Q: A tryptophan sits on a loop of the target, beside helices rich in oily side chains. The target is a DUF7041 domain-containing protein from Aldrovandia affinis, and its sequence is MHAVALKLPEFWQELAAVWFAQAEAQFALRGITQEDTKYYYVVAALNSSTASRVLSLLQDPPEADKYVALKQLLLETFELSEPERAFASSLHCLVWGF

The 86-residue minibinder starts as SIKRKEKRIPVAENTTIVVTLTQVGKILNVDAKALDENGNVLMAMEFTLNVPDDEDDQELMKMDIMKKVFKFYKRVMKFLEELAAQ

The two are predicted to dock like this:
Amino acid sequence: MHAVALKLPEFWQELAAVWFAQAEAQFALRGITQEDTKYYYVVAALNSSTASRVLSLLQDPPEADKYVALKQLLLETFELSEPERAFASSLHCLVWGF
Amino acid sequence: SIKRKEKRIPVAENTTIVVTLTQVGKILNVDAKALDENGNVLMAMEFTLNVPDDEDDQELMKMDIMKKVFKFYKRVMKFLEELAAQ
């Protein structure tokens, strides 16, 4: 049995939406479709600061749709302001367009 | 053999951040400058990376660039807020 090691970068509180977009692209590229598998990859990418902000979910995750629940909570917890979203969008276009 | 692209991103009424990517071979330089209305440099950052051959590693490199430049943006915005409070 071979392990296709997916290594996500540490979760970014400041760029949560960009982080998830890239994480989901990596899941798709590697054929990772199971919701529980995605959940554990995301949990492994959280530092202690981020984990403490969502601790109640981590301690008592729902039996179904764990990934959807965690993703929603992280995006809501770390929502960017309008100016921040605008800058991130412009920067994304430059970096991925290069 | 030299690839260069820049983007000028207005971030405040009198401030623009100019981000420049310059690649020579496998060496990528990332430069960001915050400029006032007269073009004076208020803040700057710069770093270099080796561009990996593997496409997955290139995606991680792009994410790292995003993280570093966005942190710079946050420092610029904090600086501008402090100036406005004087």

How does it sit?

A: The binder's strands cover target Phe87, Leu94 and Phe98, while its helix runs past that tryptophan, Trp12. The structures and every effect on binding are computed, with nothing measured. Each step makes substitutions in the binder and is compared with the running best.

Q: What does F70Y do?

A: It is predicted to be tolerated, with no gain, so the start remains the running best. On the binder's helix, Tyr70 still meets target Glu14, Leu15, Glu84 and Phe87, but leaves Leu80 and Ala88. Keeping the ring may be what matters.

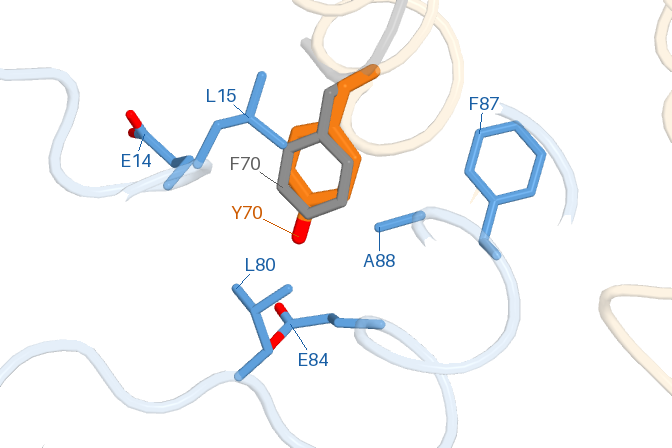
F70Y near target Leu15, Glu84 and Phe87, with the old side chain gray, the new one orange and the target blue. Only one of the repeated predictions is pictured each time, with dashes for its possible hydrogen bonds; the discussion ignores those that don't recur across predictions.

Q: And K3L/L21M/L28V/E59L?

A: The predicted effect is neutral. Strand positions 3, 21 and 28 all still touch target Phe98, and Met21 also reaches Val95. Binder Leu59 trades a hydrogen bond with target Trp96 for contact with Gln22 and Gln26.

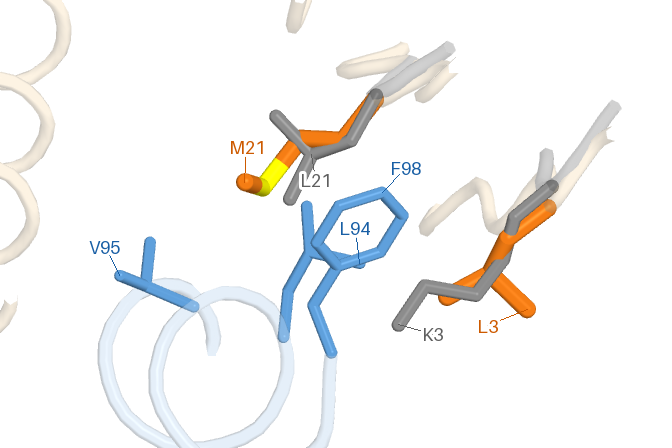
L21M and K3L beside target Leu94, Val95 and Phe98.

Q: What about K5I/L21A/K67R/F70E?

A: This is predicted to be severely damaging, and the binder can no longer be placed reliably. Binder Lys5 and Leu21 had covered target Leu94 and Phe98, and Lys67 had met Trp12. Shrinking Leu21 or replacing Phe70 with an acid beside target Glu14 and Glu84 could be responsible.

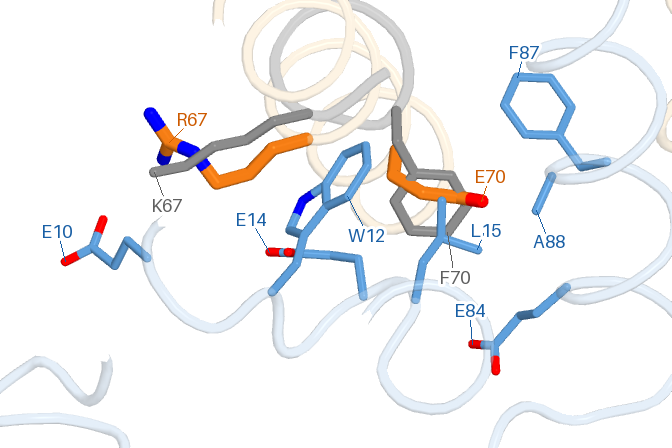
F70E and K67R with target Trp12, Glu14, Glu84 and Phe87.

Q: How does D56G/E59D/K71P/E81A fare?

A: It is level by the score. The shorter binder Asp59 loses the hydrogen bond to target Trp96, and Gly56 gives up faint contact with Gln26 and Leu29. Binder positions 71 and 81 have no lasting target contact, so little seems to be at stake.

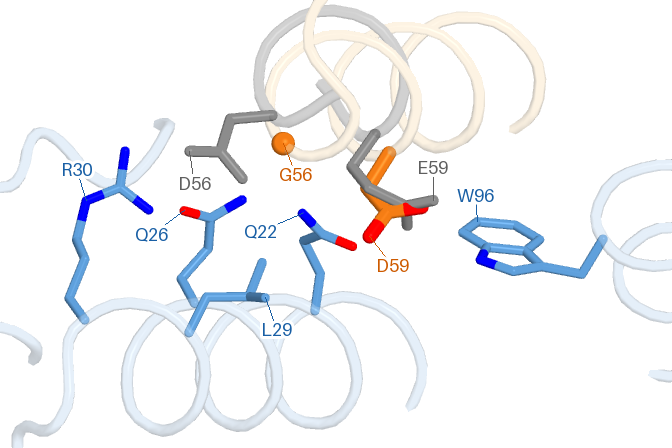
E59D and D56G near target Gln22, Gln26 and Trp96.

Q: V19I alone?

A: No real change is expected. The larger side chain on the binder's second strand keeps target Leu94 and adds Phe87, while binder Lys7 slips off target Ser90.

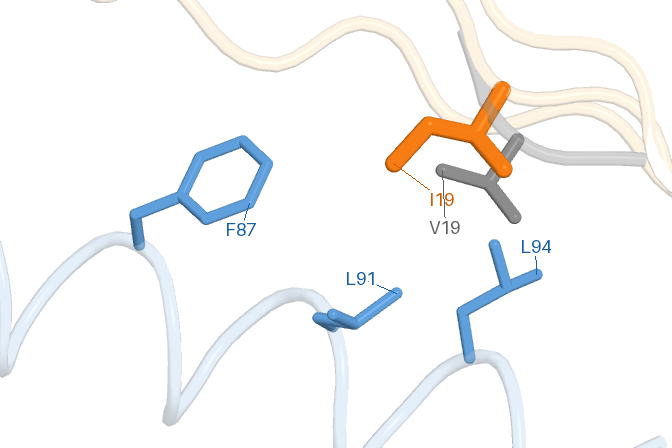
V19I with target Phe87, Leu91 and Leu94.

Q: What comes of K7R/M63E/V69Y/K74R?

A: It is predicted to diminish binding. Binder Met63 lay among target Pro9, Trp12, Trp19, Gln22 and Trp96; Glu63 hydrogen-bonds to Trp12 but otherwise keeps only Trp96. Binder Tyr69 leaves target Phe87 and Arg7 leaves Ser90, while Arg74 still pairs with Glu84. A charge in the oily pocket around binder position 63 is one plausible cost.

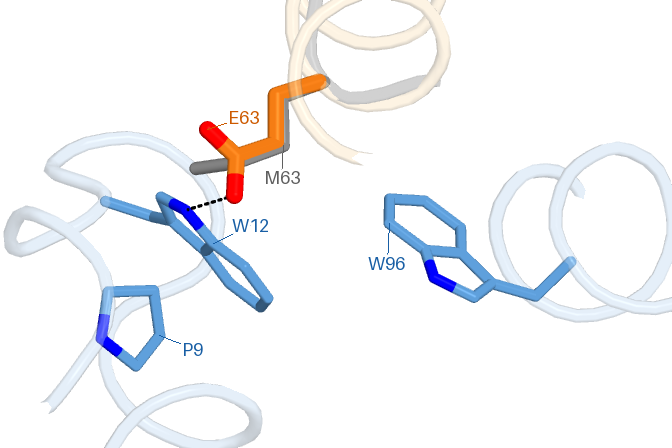
M63E with target Pro9, Trp12 and Trp96, the old binder laid onto the new pose.

Q: And K3V/L21W/K62E/M63V?

A: The predicted effect is strongly negative. Binder Val63 reaches only target Trp12. Binder Trp21 moves from target Leu94 and Phe98 to Val95, and Val3 loses Phe98. A new hydrogen bond from binder Glu62 to target Trp96 apparently cannot offset the thinner hydrophobic cover.

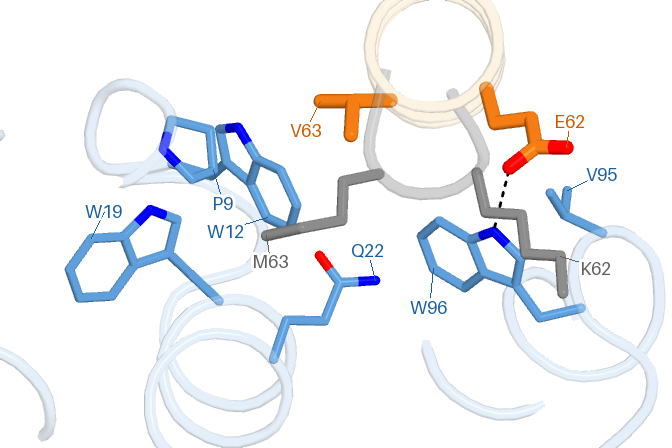
M63V and K62E near target Trp12, Trp19, Val95 and Trp96.

Q: What about K7V/L21D/Q23L/F70Y?

A: It is far inferior by the score. Binder Asp21 abandons target Leu94 and Phe98 for Trp96, and binder Lys3 and Lys5 lose Phe98 too, though Leu23 keeps it. Binder Val7 loses target Ser90, and Tyr70 also covers less. Since F70Y alone is tolerated, suspicion falls on the strands, especially an acid facing an oily patch.

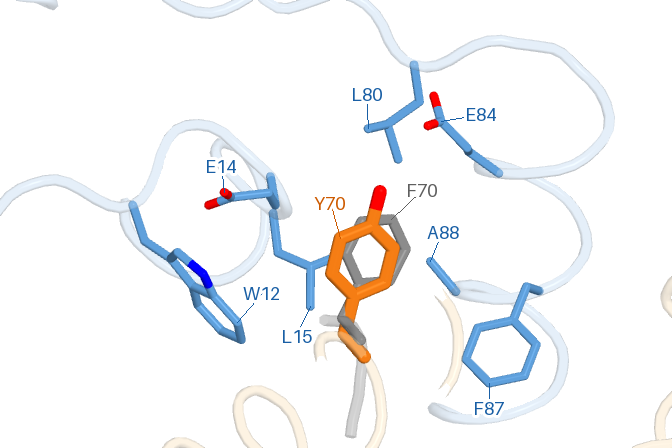
F70Y with target Glu14, Leu15, Glu84 and Phe87.

Q: How does N14K/E59H/L60I/M63F do?

A: It is predicted to boost binding and becomes the running best. Binder Phe63 keeps target Pro9, Trp12 and Trp19, and exchanges Gln22 and Trp96 for Leu15 and Val18, surroundings that should suit an aromatic ring. Binder His59 hydrogen-bonds to target Gln26 instead of Trp96. Target Lys7 gains contact with binder Ile60 and Asp56, plus a salt bridge with Asp57. Binder Lys14, on a loop, has no regular partner. No single substitution can be given the credit.

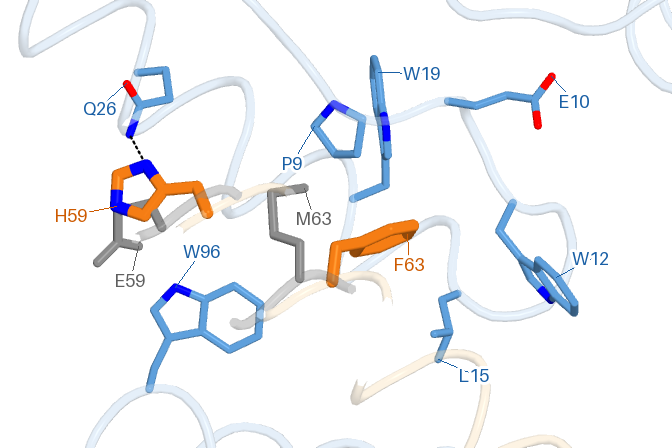
M63F and E59H with target Pro9, Trp12, Trp19 and Gln26.

Q: What does K71V do?

A: It is predicted to be advantageous and is carried forward in the running best. Binder Lys71 now touches target Trp12, and Val71 does too, while binder Ile60 gains target Leu8. A compact, uncharged side chain may suit the tryptophan ring better, though the contacts change little.

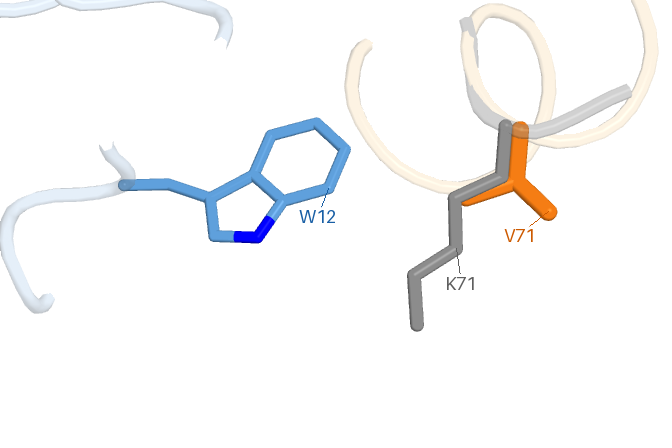
K71V beside target Trp12.

Q: And R75K?

A: It is expected to neither help nor hurt. The swap keeps a positive charge on the binder's helix, and neither side chain engages the target consistently.

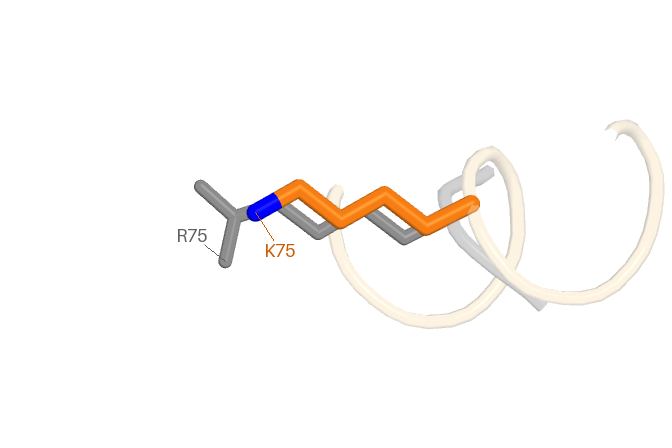
R75K, with no target residue close enough to draw.

Q: K7L?

A: The score is essentially unchanged. Leucine on the binder's first strand meets target Ser90 and Leu94 just as lysine does, suggesting that the contact relies on the carbon chain more than the charge.

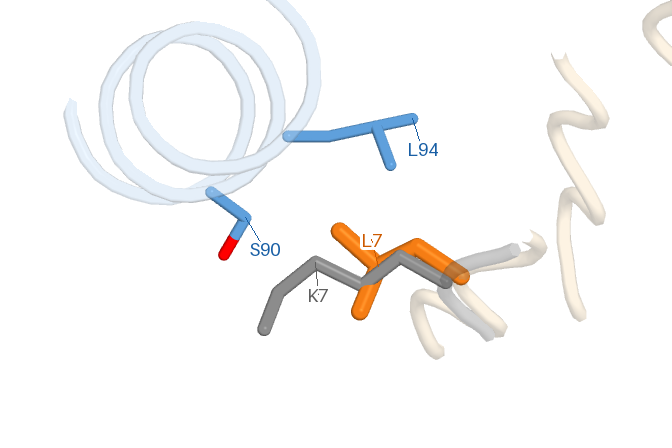
K7L with target Ser90 and Leu94.

Q: What about V19K/H59M/I65W/K67Y?

A: This is expected to hurt badly. Binder Lys19 loses target Leu91, Met59 gives up the Gln26 hydrogen bond, and Leu21 comes off Leu94. Binder Trp65 spreads over target Val95 and Phe98, while Tyr67 stays with Trp12. The charge at 19 or the bulk at 65 may unsettle the fit.

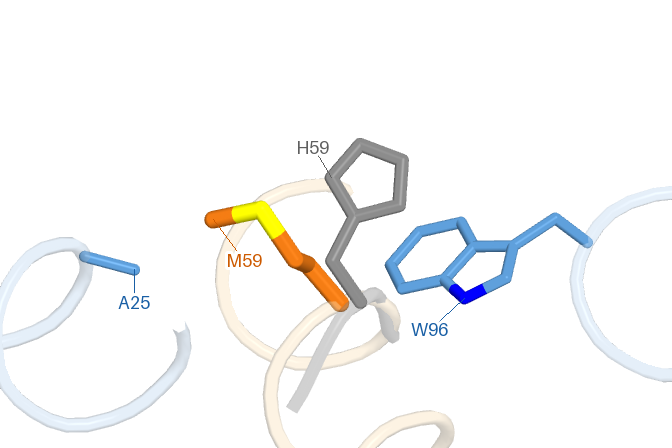
H59M with target Ala25 and Trp96, the old binder laid onto the new pose.

Q: And I9V/L28W/M66Y/K67Q?

A: It is predicted to diminish binding sharply. Binder Tyr66 hydrogen-bonds to the backbone of target Ala88 but loses methionine's contacts with Val18 and Val95. Binder Phe63 also loses target Val18, and Gln67 only grazes Trp12, while Val9 and Trp28 keep their partners. A rigid ring at 66 may fit less well than flexible methionine.

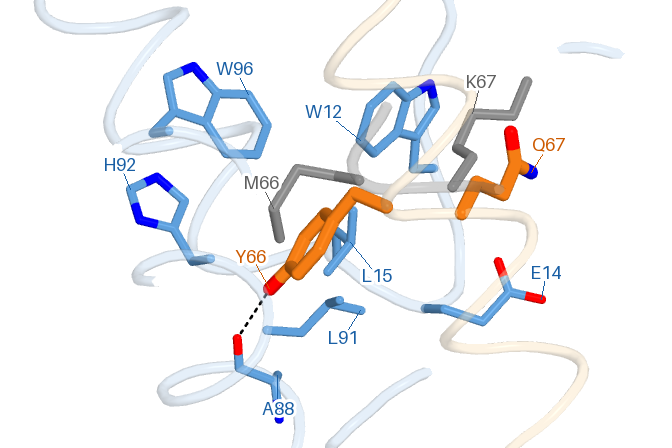
M66Y and K67Q near target Trp12, Leu15, Ala88 and His92.

Q: How does V19I fare on this running best?

A: Again it is predicted to be tolerated, without benefit. Binder Ile19 keeps target Leu94 but loses Leu91, and binder Lys7 once more leaves target Ser90.

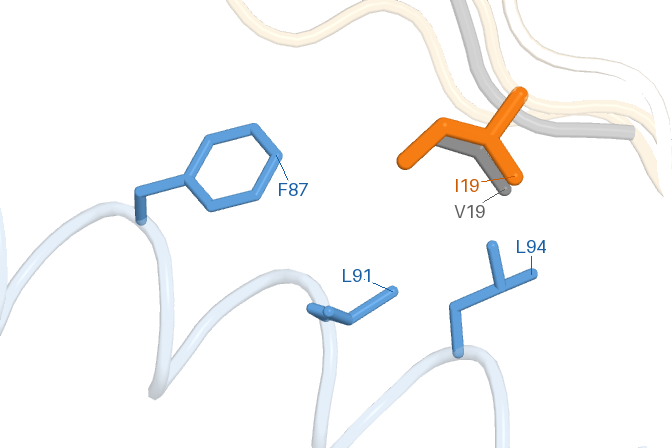
V19I beside target Phe87, Leu91 and Leu94.

Q: What comes of K3R/D57A/K67R/F70I?

A: A large negative effect is predicted. Binder Ile70 keeps only target Glu14 and Leu15, losing Trp12, Leu80, Glu84, Phe87 and Ala88. Binder Ala57 cannot pair with target Lys7, and Asp56 loses both Lys7 and Arg30. The new arginines keep the old partners, so the missing ring and acid are the likelier causes.

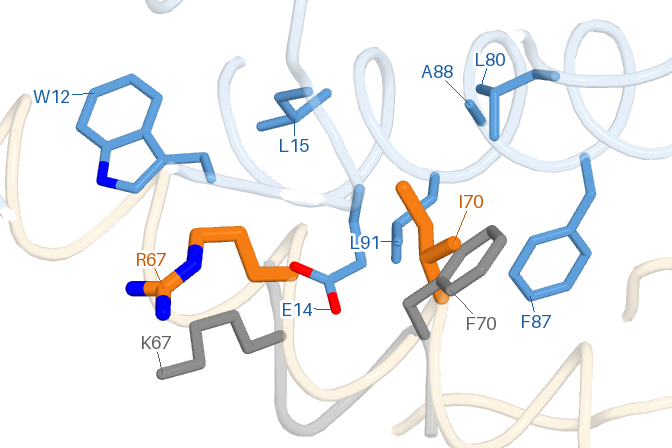
F70I and K67R with target Trp12, Leu15, Leu80 and Phe87.

Q: And K7W/D56E/H59W/F70H?

A: It is predicted to be very damaging. Binder His70, smaller and more polar than phenylalanine, loses target Leu80, Glu84, Phe87 and Ala88. Binder Glu56 keeps the salt bridge to target Arg30 but drops the hydrogen bond to the Lys7 backbone. Either loss could matter, even though binder Trp7 keeps its partners and Trp59 gains some.

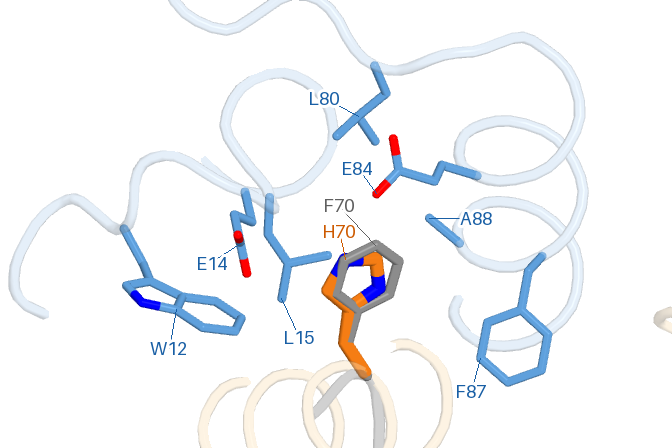
F70H with target Trp12, Leu80, Glu84 and Phe87.

Q: What about K3R/V19I/H59W/Y73F?

A: It ties with the running best by the score. Binder Trp59 trades its hydrogen bond for broad contact with target Leu8, Pro9, Gln22, Gln26 and Trp96. Binder Phe73 still meets target Glu84 and Phe87, so the hydroxyl looks dispensable. Binder Arg3 keeps target Phe98, and Ile19 trades Leu91 for Phe87. Binder Asp56 loses its backbone hydrogen bond here too, so that loss need not be costly.

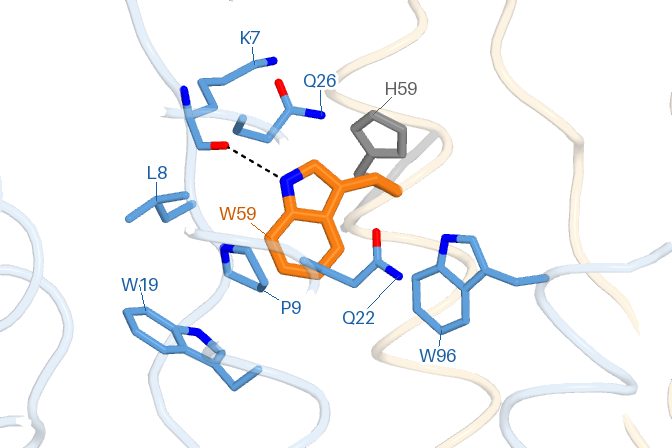
H59W with target Pro9, Gln22, Gln26 and Trp96.

Q: What does D57E do?

A: It is expected to hurt greatly. Despite keeping the charge, binder Glu57 loses the salt bridge with target Lys7. Binder Asp56 lets go of that lysine too, and Ile60 loses target Leu8. The extra methylene seems to disturb the whole hold on this loop.

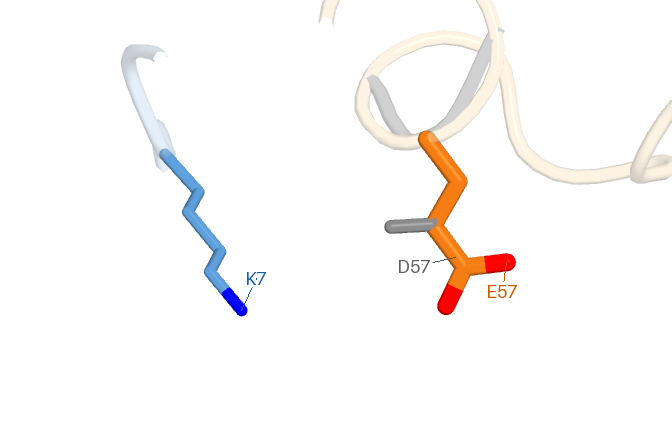
D57E beside target Lys7.

Q: Which design is best overall?

A: The one carrying N14K/E59H/L60I/M63F/K71V, which is far superior to the start by the score and has a confidently predicted interface. Its sequence is SIKRKEKRIPVAEKTTIVVTLTQVGKILNVDAKALDENGNVLMAMEFTLNVPDDEDDQHIMKFDIMKKVFVFYKRVMKFLEELAAQ

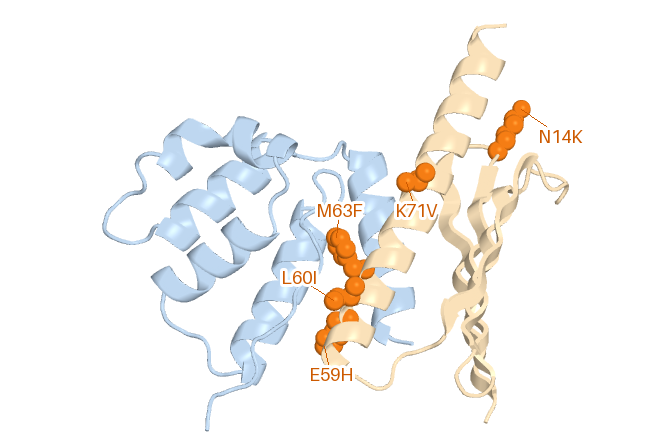
The final complex, target pale blue and binder pale orange, with side chains that differ from the start as orange spheres.

Q: What does this target want from a binder?

A: The predictions favor a hydrophobic helix face: Phe63 among target Pro9, Trp12 and Trp19, Met66 against Leu15 and Leu91, Phe70 reaching from Trp12 to Phe87, and Val71 beside Trp12. On the binder's strands, they favor medium-sized oily side chains at 19 and 21, over target Leu91, Leu94 and Phe98. At the edges, binder Asp57 pairs with target Lys7, Asp56 with Arg30, and Lys74 with Glu14 and Glu84. Binder positions 3, 7, 59 and 75 accept some variation.

They argue against lengthening binder Asp57, even to glutamate. Less certainly, because these substitutions come in groups, they disfavor charges at binder positions 19, 21, 63 and 70, smaller side chains at 21, 63 and 70, and bulky rings at 21 and 66.